# Nanobody edits at a charged site on ornithine carbamoyltransferase

A surface rich in carboxylates poses a chemical problem, because water already solvates these groups well and a binder must compensate for any water it displaces. The site considered here, on ornithine carbamoyltransferase from Sphaerotilaceae, combined an acidic helical stretch with a segment of mixed polar and nonpolar character near the N-terminus. The binder was a nanobody (VHH) of 124 residues.

Target sequence: MNSNLDHRRPAPSLPFTTVDGRRRLLDAAQALYQAADAGAPQRPLRGKNIALLSESYDADDTRDLIRAATEAGAQVARIRPSEAGLHDLTTARMLGRLYDAILCEGMPAELVCTLRRETGVPVHADLCDLLPDLQAEADAEPGLPRCAGRTYLLQALLVDTLG

Starting nanobody sequence: DVQLVESGGGLVHPGGSLRLSCAASGRTSSINSMGWFRQAPGKDREFVAAIRLKKGYAYYADSVQGRFTISRDNDKNSVYLQMNSLKPEDTAVYYCAARRSDTLPPRVSVYDYWGRGTQVTVSS

In silico complex, binder last:
């Protein structure tokens, strides 16, 4: 419901909310893999600064997200909201000035909502929750090898949701 | 064992609305996602929408995005499909389905439990 606030950034539309969106994302991941396999790896997030908000960075999914973003050319800053005092609107707005996008993993919905309203940049919550669906679809896809596919799925997801 | 019972189907004019309900009973703690498929006469059963019960994340067929909304009420072990702006091509038997897995693939073959269906007819 974004029609009553002309200058506010609307909630992002994720490609994984539709079947064709998933197909397009799998195709993008396959293209990234094919370029890298041919010796011409792409860096589609070159020049992007991304804030990753989480209270823990020990999970495999979070480490994979950071690695996928970094290999695609992004700089990823790790921010723990409990240590940064992110309940303050001034601090939230500062994040929007410093970063091109904000990723939230395991954050309260109220904080995510505040960041979407106040930062002026794309804000996405819990992208790692989509990976089981993506991996299941990718496992059925012959052009995306299992051992490398997770990285390219994450890169495709980041490009689509950040860009 | 899990049983799914659909309700709320019926006849409506184009542009109208209906709300489908699906109540789960039995070993409901074993299911983690639920959804809706539909089958029009002479066509294969096709995906409509699904939702992860714990996280509330929803998926939609492209043909219904923006018109249909799936929601859940975990206290009643139920999911709902609010169908707005109905078109004659939405005419079908709507089936509730459930999975033990917490993923939302749009494929019939991976859903573990099915209801008997409820008819939705949209006619001018």
């Amino acid at each position: 419901m974004n029609s009553n606030l002309d200058h506010r950034r609307p909630a992002p539309s994720l490609p994984f909310t539709t079947v064709d969106g998933r197909r397009r994302l799998l195709d993008a991941a396959q293209a990234l893999y094919q370029a890298a396999d041919a010796g011409a790896p792409q860096r589609p997030l070159r020049g992007k600064n991304i804030a990753l908000l989480s209270e823990s960075y020990d999970a495999d999914d979070t480490r994979d997200l950071i690695r996928a973003a970094t290999e695609a050319g992004a700089q990823v800053a790790r921010i723990r909201p409990s240590e940064a005092g992110l309940h303050d609107l001034t601090t939230a707005r500062m994040l929007g000035r410093l970063y091109d996008a904000i990723l939230c993993e395991g954050m309260p919905a109220e904080l995510v909502c505040t960041l979407r309203r106040e930062t002026g940049v794309p804000v996405h919550a819990d992208l790692c929750d989509l990976l089981p669906d993506l991996q299941a679809e990718a496992d059925a896809e012959p052009g995306l090898p299992r051992c490398a596919g997770r990285t390219y799925l994450l890169q495709a997801l980041l490009v689509d949701t950040l860009g | 064992d899990v049983q799914l019972v659909e309700s709320g189907g019926g006849l409506v004019h184009p542009g109208g609305s209906l709300r489908l309900s699906c109540a789960a009973s039995g070993r409901t703690s074993s299911i983690n996602s639920m959804g809706w498929f539909r089958q029009a006469p002479g066509k294969d059963r096709e995906f409509v929408a699904a939702i992860r019960l714990k996280k509330g994340y929803a998926y939609y067929a492209d043909s219904v995005q923006g018109r249909f909304t799936i929601s859940r009420d975990n206290d009643k072990n139920s999911v709902y499909l609010q169908m707005n702006s109905l078109k004659p091509e939405d005419t079908a038997v709507y089936y509730c389905a459930a999975r033990r897995s917490d993923t939302l693939p749009p494929r019939v073959s991976v859903y573990d439990y099915w209801g008997r269906g409820t008819q939705v007819t949209v006619s001018s």

All structures and binding outcomes described here were computational predictions, and none was measured. Residues are numbered sequentially along each chain, without an antibody numbering scheme. Each variant was made from, and compared with, the best design up to that point, called the baseline. The first baseline was the starting nanobody, which could not be placed on the target with confidence.

## The CDR3 loop

The edit L104R, in the binder's CDR3, ranked worse than the starting design. It replaced a branched hydrocarbon with a long, positively charged side chain. Neither design had a reliable pose, so contacts could not explain the result, but adding positive charge here brought no predicted benefit despite the acidity of the site.

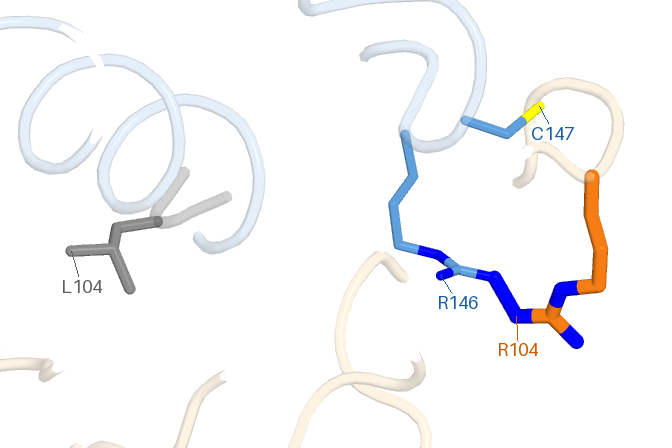
The L104R edit near target Arg146 and Cys147, with the old binder laid onto the new pose; in the close-ups, the old side chain is gray, the new one orange and target residues blue. The close-ups each come from a single predicted structure, whose polar contacts are dashed; a bond that most other predictions lack is treated as absent in the text.

With R107N, further along CDR3, the modelled interface deteriorated. This edit removed a positive charge and left a shorter, neutral amide. The placement remained uncertain, so no particular lost interaction could be identified, and the binder kept Arg107.

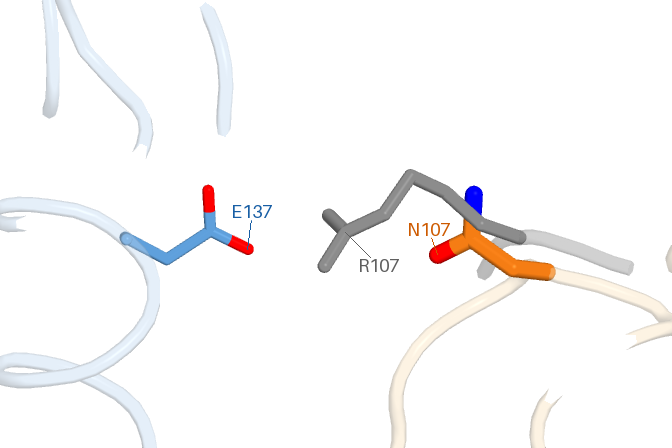
The R107N edit, shown with target Glu137.

L104V ranked better and became the baseline. The nanobody now had a credible pose, in which the backbone of its Val104 hydrogen-bonded to target Asp133. Because this bond came from the main chain, the side chain probably helped indirectly. Valine is shorter than leucine and branches closer to the backbone, which may have favored a loop shape that could approach the acidic helix.

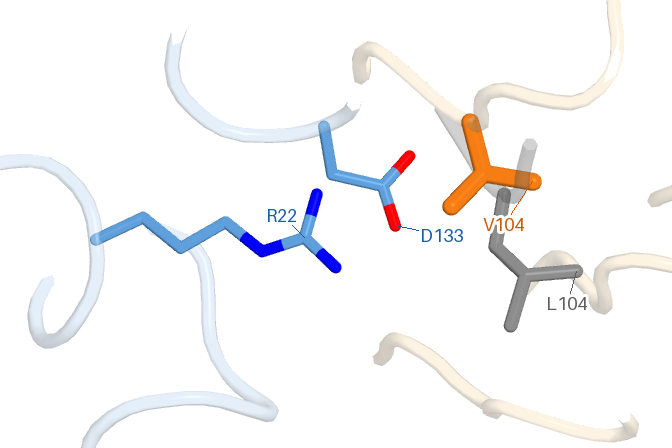
The L104V edit, shown with target Arg22 and Asp133.

## CDR2 and the acidic helix

The CDR2 edit R52K ranked far worse. In the baseline, binder Arg52 formed a salt bridge with target Asp133 and a hydrogen bond to the backbone of target Asp129, whereas the lysine variant had no dependable pose. Since the charge was conserved, the likely difference was geometry: the broad guanidinium group of arginine can donate hydrogen bonds in several directions, spanning partners that the shorter lysine may not reach together.

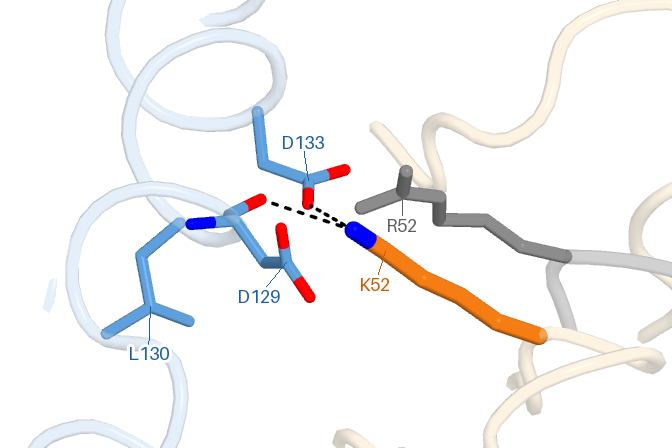
The R52K edit, shown with target Asp129, Leu130 and Asp133.

When Y57E in CDR2 was combined with P105V in CDR3, the modelled interface deteriorated sharply. Binder Tyr57 had hydrogen-bonded to target Asp129 and lain against Asp129 and Leu130, while binder Pro105 only grazed target Ala136. The variant could not be placed reliably. Exchanging an aromatic ring for a carboxylate beside Asp129 was a plausible cause, although the loss of the proline's backbone constraint could also have contributed.

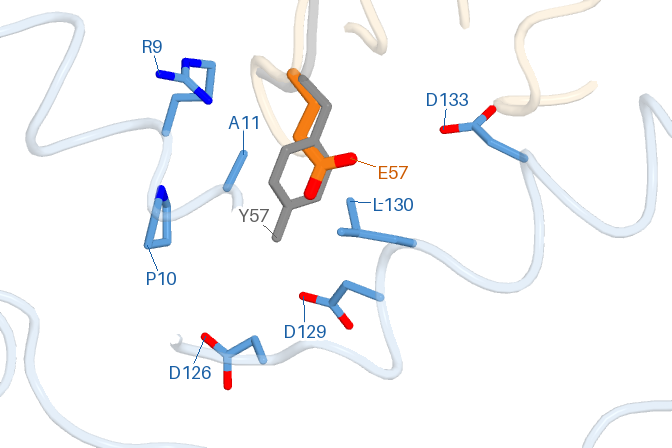
The Y57E edit, with the variant laid onto the earlier design's pose, among target residues including Asp126, Asp129, Leu130 and Asp133.

Y59F, also in CDR2, improved the modelled interface and was carried forward alongside Val104. Like the tyrosine before it, binder Phe59 rested against target Thr17, Thr18, Val19 and Arg22. The ring therefore seemed sufficient for this patch, and removing the hydroxyl may have spared the cost of burying a polar group. Nearby, binder Tyr57 gave up its hydrogen bond and packing with target Asp129 and instead hydrogen-bonded to Arg22 and the backbone of Phe16, so the gain may not have been purely local.

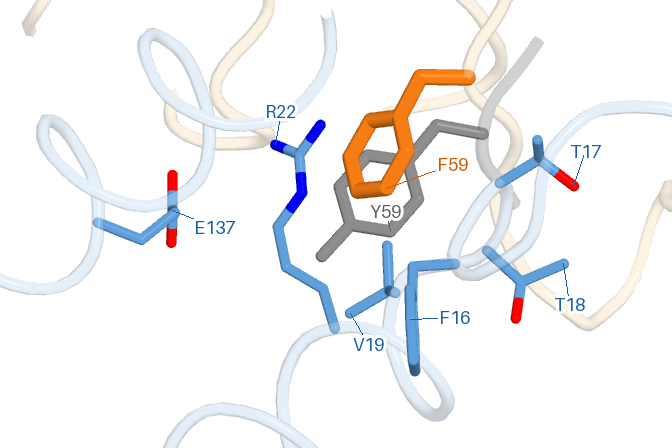
The Y59F edit, shown with target Phe16, Thr17, Thr18, Val19, Arg22 and Glu137.

## Contacts across both target segments

A variant carrying the CDR3 edits V104N and P106Y ranked far worse. In the baseline, the backbone of binder Val104 hydrogen-bonded to target Arg22 as well as Asp133, and binder Pro106 sat against target Val19 and Glu137. Both residues thus linked the N-terminal segment to the acidic helix. No trustworthy pose remained after the edits. Asparagine might have altered the loop's conformation and tyrosine might have crowded the interface, but this variant could not separate the two effects.

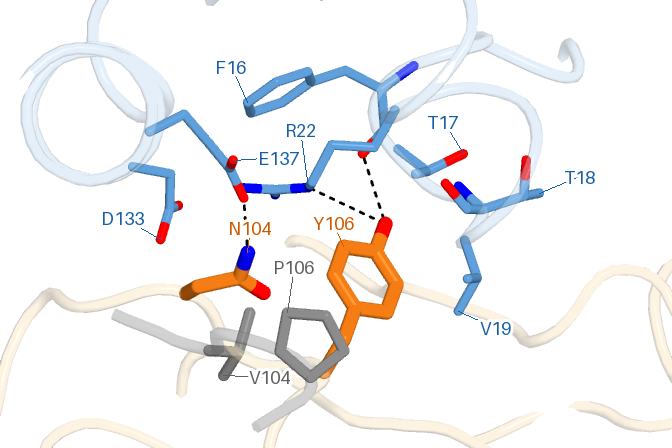
The V104N and P106Y edits, shown with target residues including Val19, Arg22, Asp133 and Glu137.

Pairing F59K with V104D caused a large deterioration in the modelled interface. The position of the binder became uncertain, and the baseline was unchanged. Lysine removed the ring that had covered target Thr17 to Val19 and introduced a positive charge near Arg22, while aspartate put a negative charge on a residue whose backbone had bonded to target Asp133. Either mismatch could have accounted for the result.

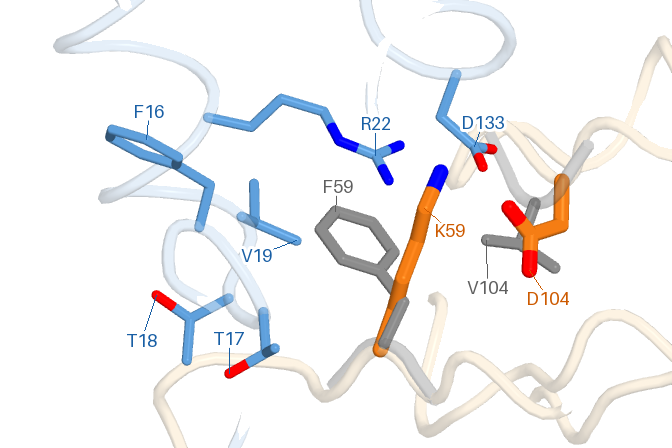
The F59K and V104D edits, with the variant laid onto the earlier design's pose, shown with target Phe16 to Val19, Arg22 and Asp133.

Y57E together with F59P also ranked far below the baseline. Binder Tyr57 had been hydrogen-bonding to target Arg22 and the Phe16 backbone while touching Leu130, and binder Phe59 had covered the adjoining patch. The edits removed both aromatic rings, and no convincing pose was found. Proline also lacks a backbone NH and may have distorted the strand, so the loss could not be assigned to either position alone.

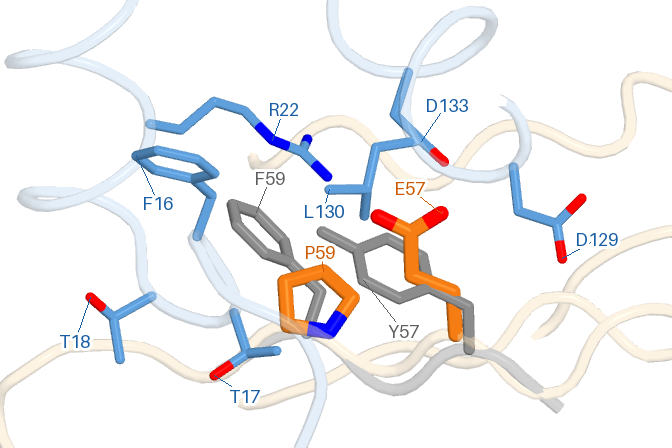
The Y57E and F59P edits, with the variant laid onto the earlier design's pose, among target residues including Phe16, Thr17, Arg22 and Leu130.

After the single CDR2 edit K55D, the modelled interface deteriorated greatly. Binder Lys55 had lain along target Asp129 and formed a salt bridge with it, and the aspartate variant had no secure placement. The edit most likely turned attraction into repulsion, while also removing the long aliphatic stem that had contributed packing.

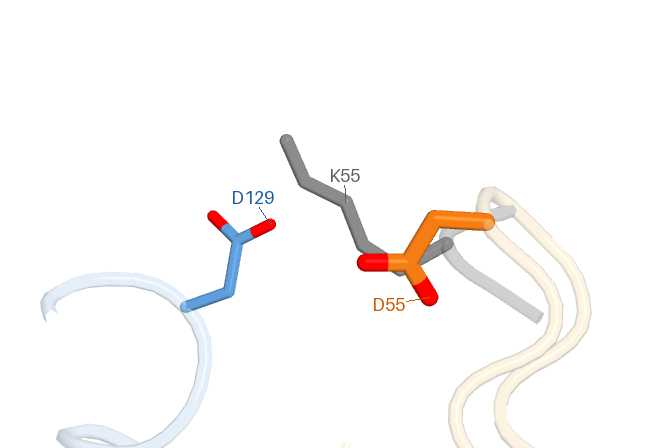
The K55D edit, with the variant laid onto the earlier design's pose, shown with target Asp129.

## CDR3 packing and the adjoining CDR2 surface

On its own, P106Y ranked far worse. The compact ring of binder Pro106 had fitted against target Val19 and Glu137, and with tyrosine the pose was no longer reliable. A bulky aromatic group probably could not be accommodated there. This edit alone was therefore enough to produce a loss like that seen with V104N and P106Y together, leaving the effect of Asn104 unknown.

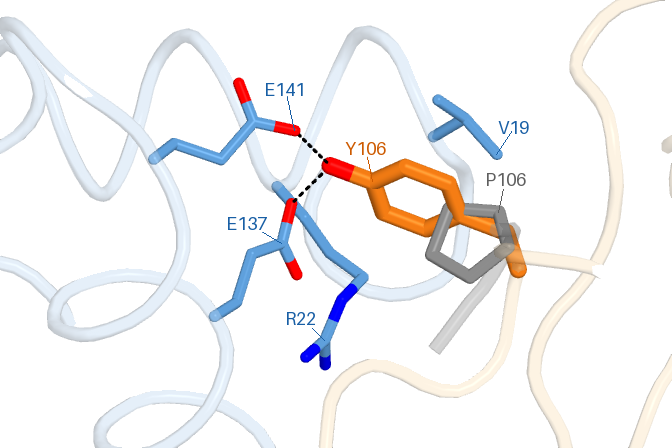
The P106Y edit, shown with target Val19, Arg22, Glu137 and Glu141.

The modelled interface deteriorated markedly when Y57F was combined with T103I. The first edit removed the hydroxyl available for hydrogen bonds from binder Tyr57 to target Phe16 and Arg22. The second put a larger, nonpolar group in place of binder Thr103, which had contacted target Pro132 and Asp133 from CDR3. The variant lacked a well-defined pose. Both edits took away a hydroxyl beside polar target groups, and their contributions could not be distinguished.

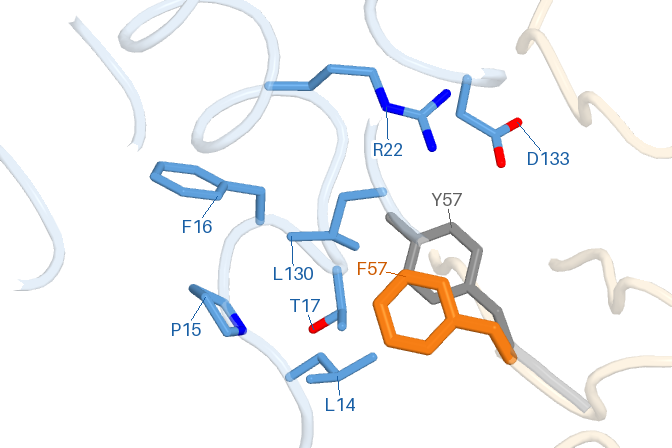
The Y57F edit, with the variant laid onto the earlier design's pose, among target residues including Phe16, Arg22, Leu130 and Asp133.

P105K ranked much worse than the baseline. Binder Pro105 had made only light contact with target Arg22, Asp133 and Glu137, so lost packing did little to explain why the pose became uncertain. Although lysine might have paired with either carboxylate, its charge may instead have been repelled by Arg22 or been costly to bury.

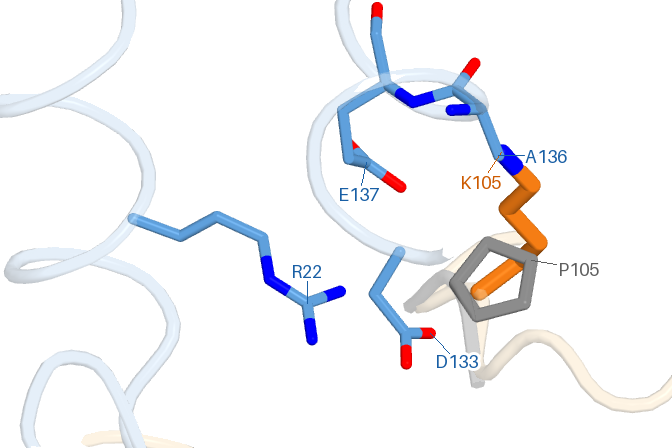
The P105K edit, with the variant laid onto the earlier design's pose, shown with target Arg22, Asp133, Ala136 and Glu137.

For T103P, the ranking was far worse. Binder Thr103 had rested on target Pro132 and Asp133, and the proline variant could not be positioned with confidence. Besides removing the hydroxyl, proline restricted the backbone immediately before Val104, which may have disrupted that residue's main-chain hydrogen bonds to the target.

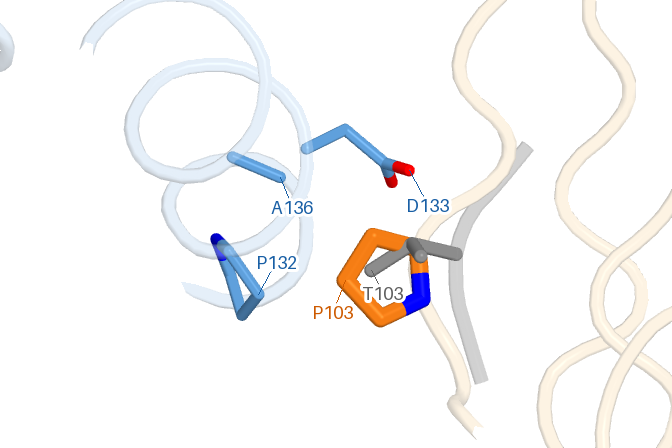
The T103P edit, shown with target Pro132, Asp133 and Ala136.

P106A left the ranking essentially unchanged and was not carried forward. In place of the proline's packing against target Val19 and Glu137, binder Ala106 formed a backbone hydrogen bond to Glu137, an option opened by restoring the NH group. Elsewhere, binder Arg107 gained contact with target Ala140, and binder Tyr57 settled against Asp129 while losing its hydrogen bonds to Phe16 and Arg22. These exchanges apparently balanced. Taken with P106Y, the result suggested that small size mattered more at position 106 than the rigidity of proline.

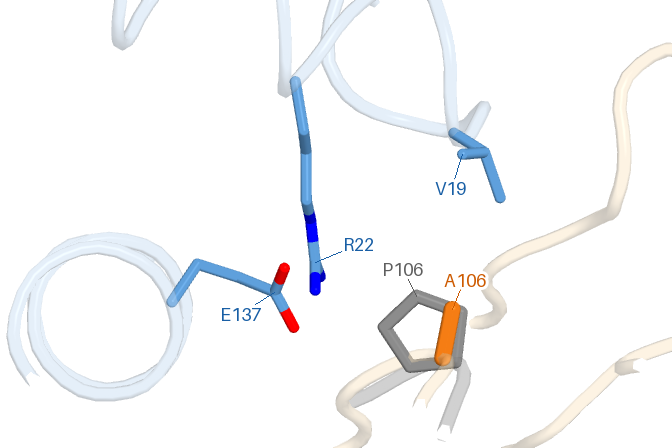
The P106A edit, shown with target Val19, Arg22 and Glu137.

With A58P in CDR2 and P105L in CDR3, the modelled interface improved, and this variant became the baseline. Binder Pro58 only brushed target Thr17, as alanine had, whereas binder Leu105 packed against target Ala136 and Glu137, where proline had made little contact. Binder Tyr57 regained its hydrogen bond and packing with Asp129 and released Phe16 and Arg22, and binder Asp62 lost a hydrogen bond to the Val19 backbone. Fuller nonpolar contact from leucine was a plausible source of the gain and would fit the contrast with charged lysine. However, Pro58 may have helped by stiffening CDR2, and neither edit was tested alone.

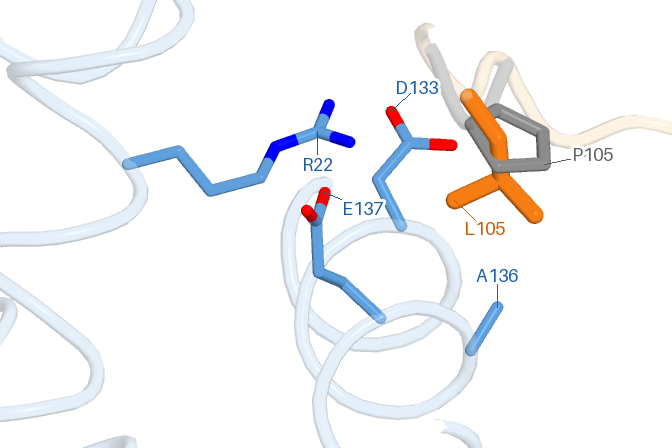
The P105L edit, shown with target Arg22, Asp133, Ala136 and Glu137.

## The assembled interface

The best design overall carried A58P, Y59F, L104V and P105L. It ranked far better than the starting nanobody and had a confidently predicted interface.

Final nanobody sequence: DVQLVESGGGLVHPGGSLRLSCAASGRTSSINSMGWFRQAPGKDREFVAAIRLKKGYPFYADSVQGRFTISRDNDKNSVYLQMNSLKPEDTAVYYCAARRSDTVLPRVSVYDYWGRGTQVTVSS

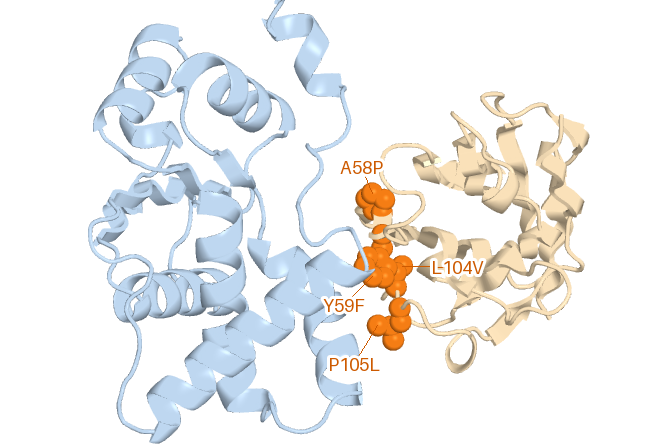
The whole final complex, with the target in pale blue, the binder in pale orange and side chains that differ from the start as orange spheres.

The binder's framework also contributed, although none of these residues was edited. Its Phe47 contacted target Val19, its Gln65 contacted Thr18, and its Tyr60 formed main-chain hydrogen bonds with the backbone of Thr17 and Val19. Binder Asp62 hydrogen-bonded to Thr18 and the backbone of Asp20, but also lay close to the like charge of Asp20.

On CDR2, the predictions favored positive charge at specific positions: binder Arg52 for target Asp133 and the Asp129 backbone, and binder Lys55 for the Asp129 carboxylate. They favored phenylalanine at binder position 59, over target Thr17 to Val19 and Arg22. Tyrosine at 57 offered both packing and hydrogen bonding near target Asp129 and Leu130, although it was only ever replaced alongside another edit.

On CDR3, the predictions favored a mostly compact, uncharged contact surface: Thr103 against target Pro132, Asp133 and Ala136, Val104 with its backbone bonded to Arg22 and Asp133, and a small residue at 106 beside Val19. Leu105 against Ala136 and Glu137 was favored in the company of Pro58, and arginine was preferred to asparagine at 107. The single edits argued against lysine at 52, negative charge at 55, proline at 103, a bulky aromatic ring at 106, and positive charge added at 104 or 105 simply because the target was acidic.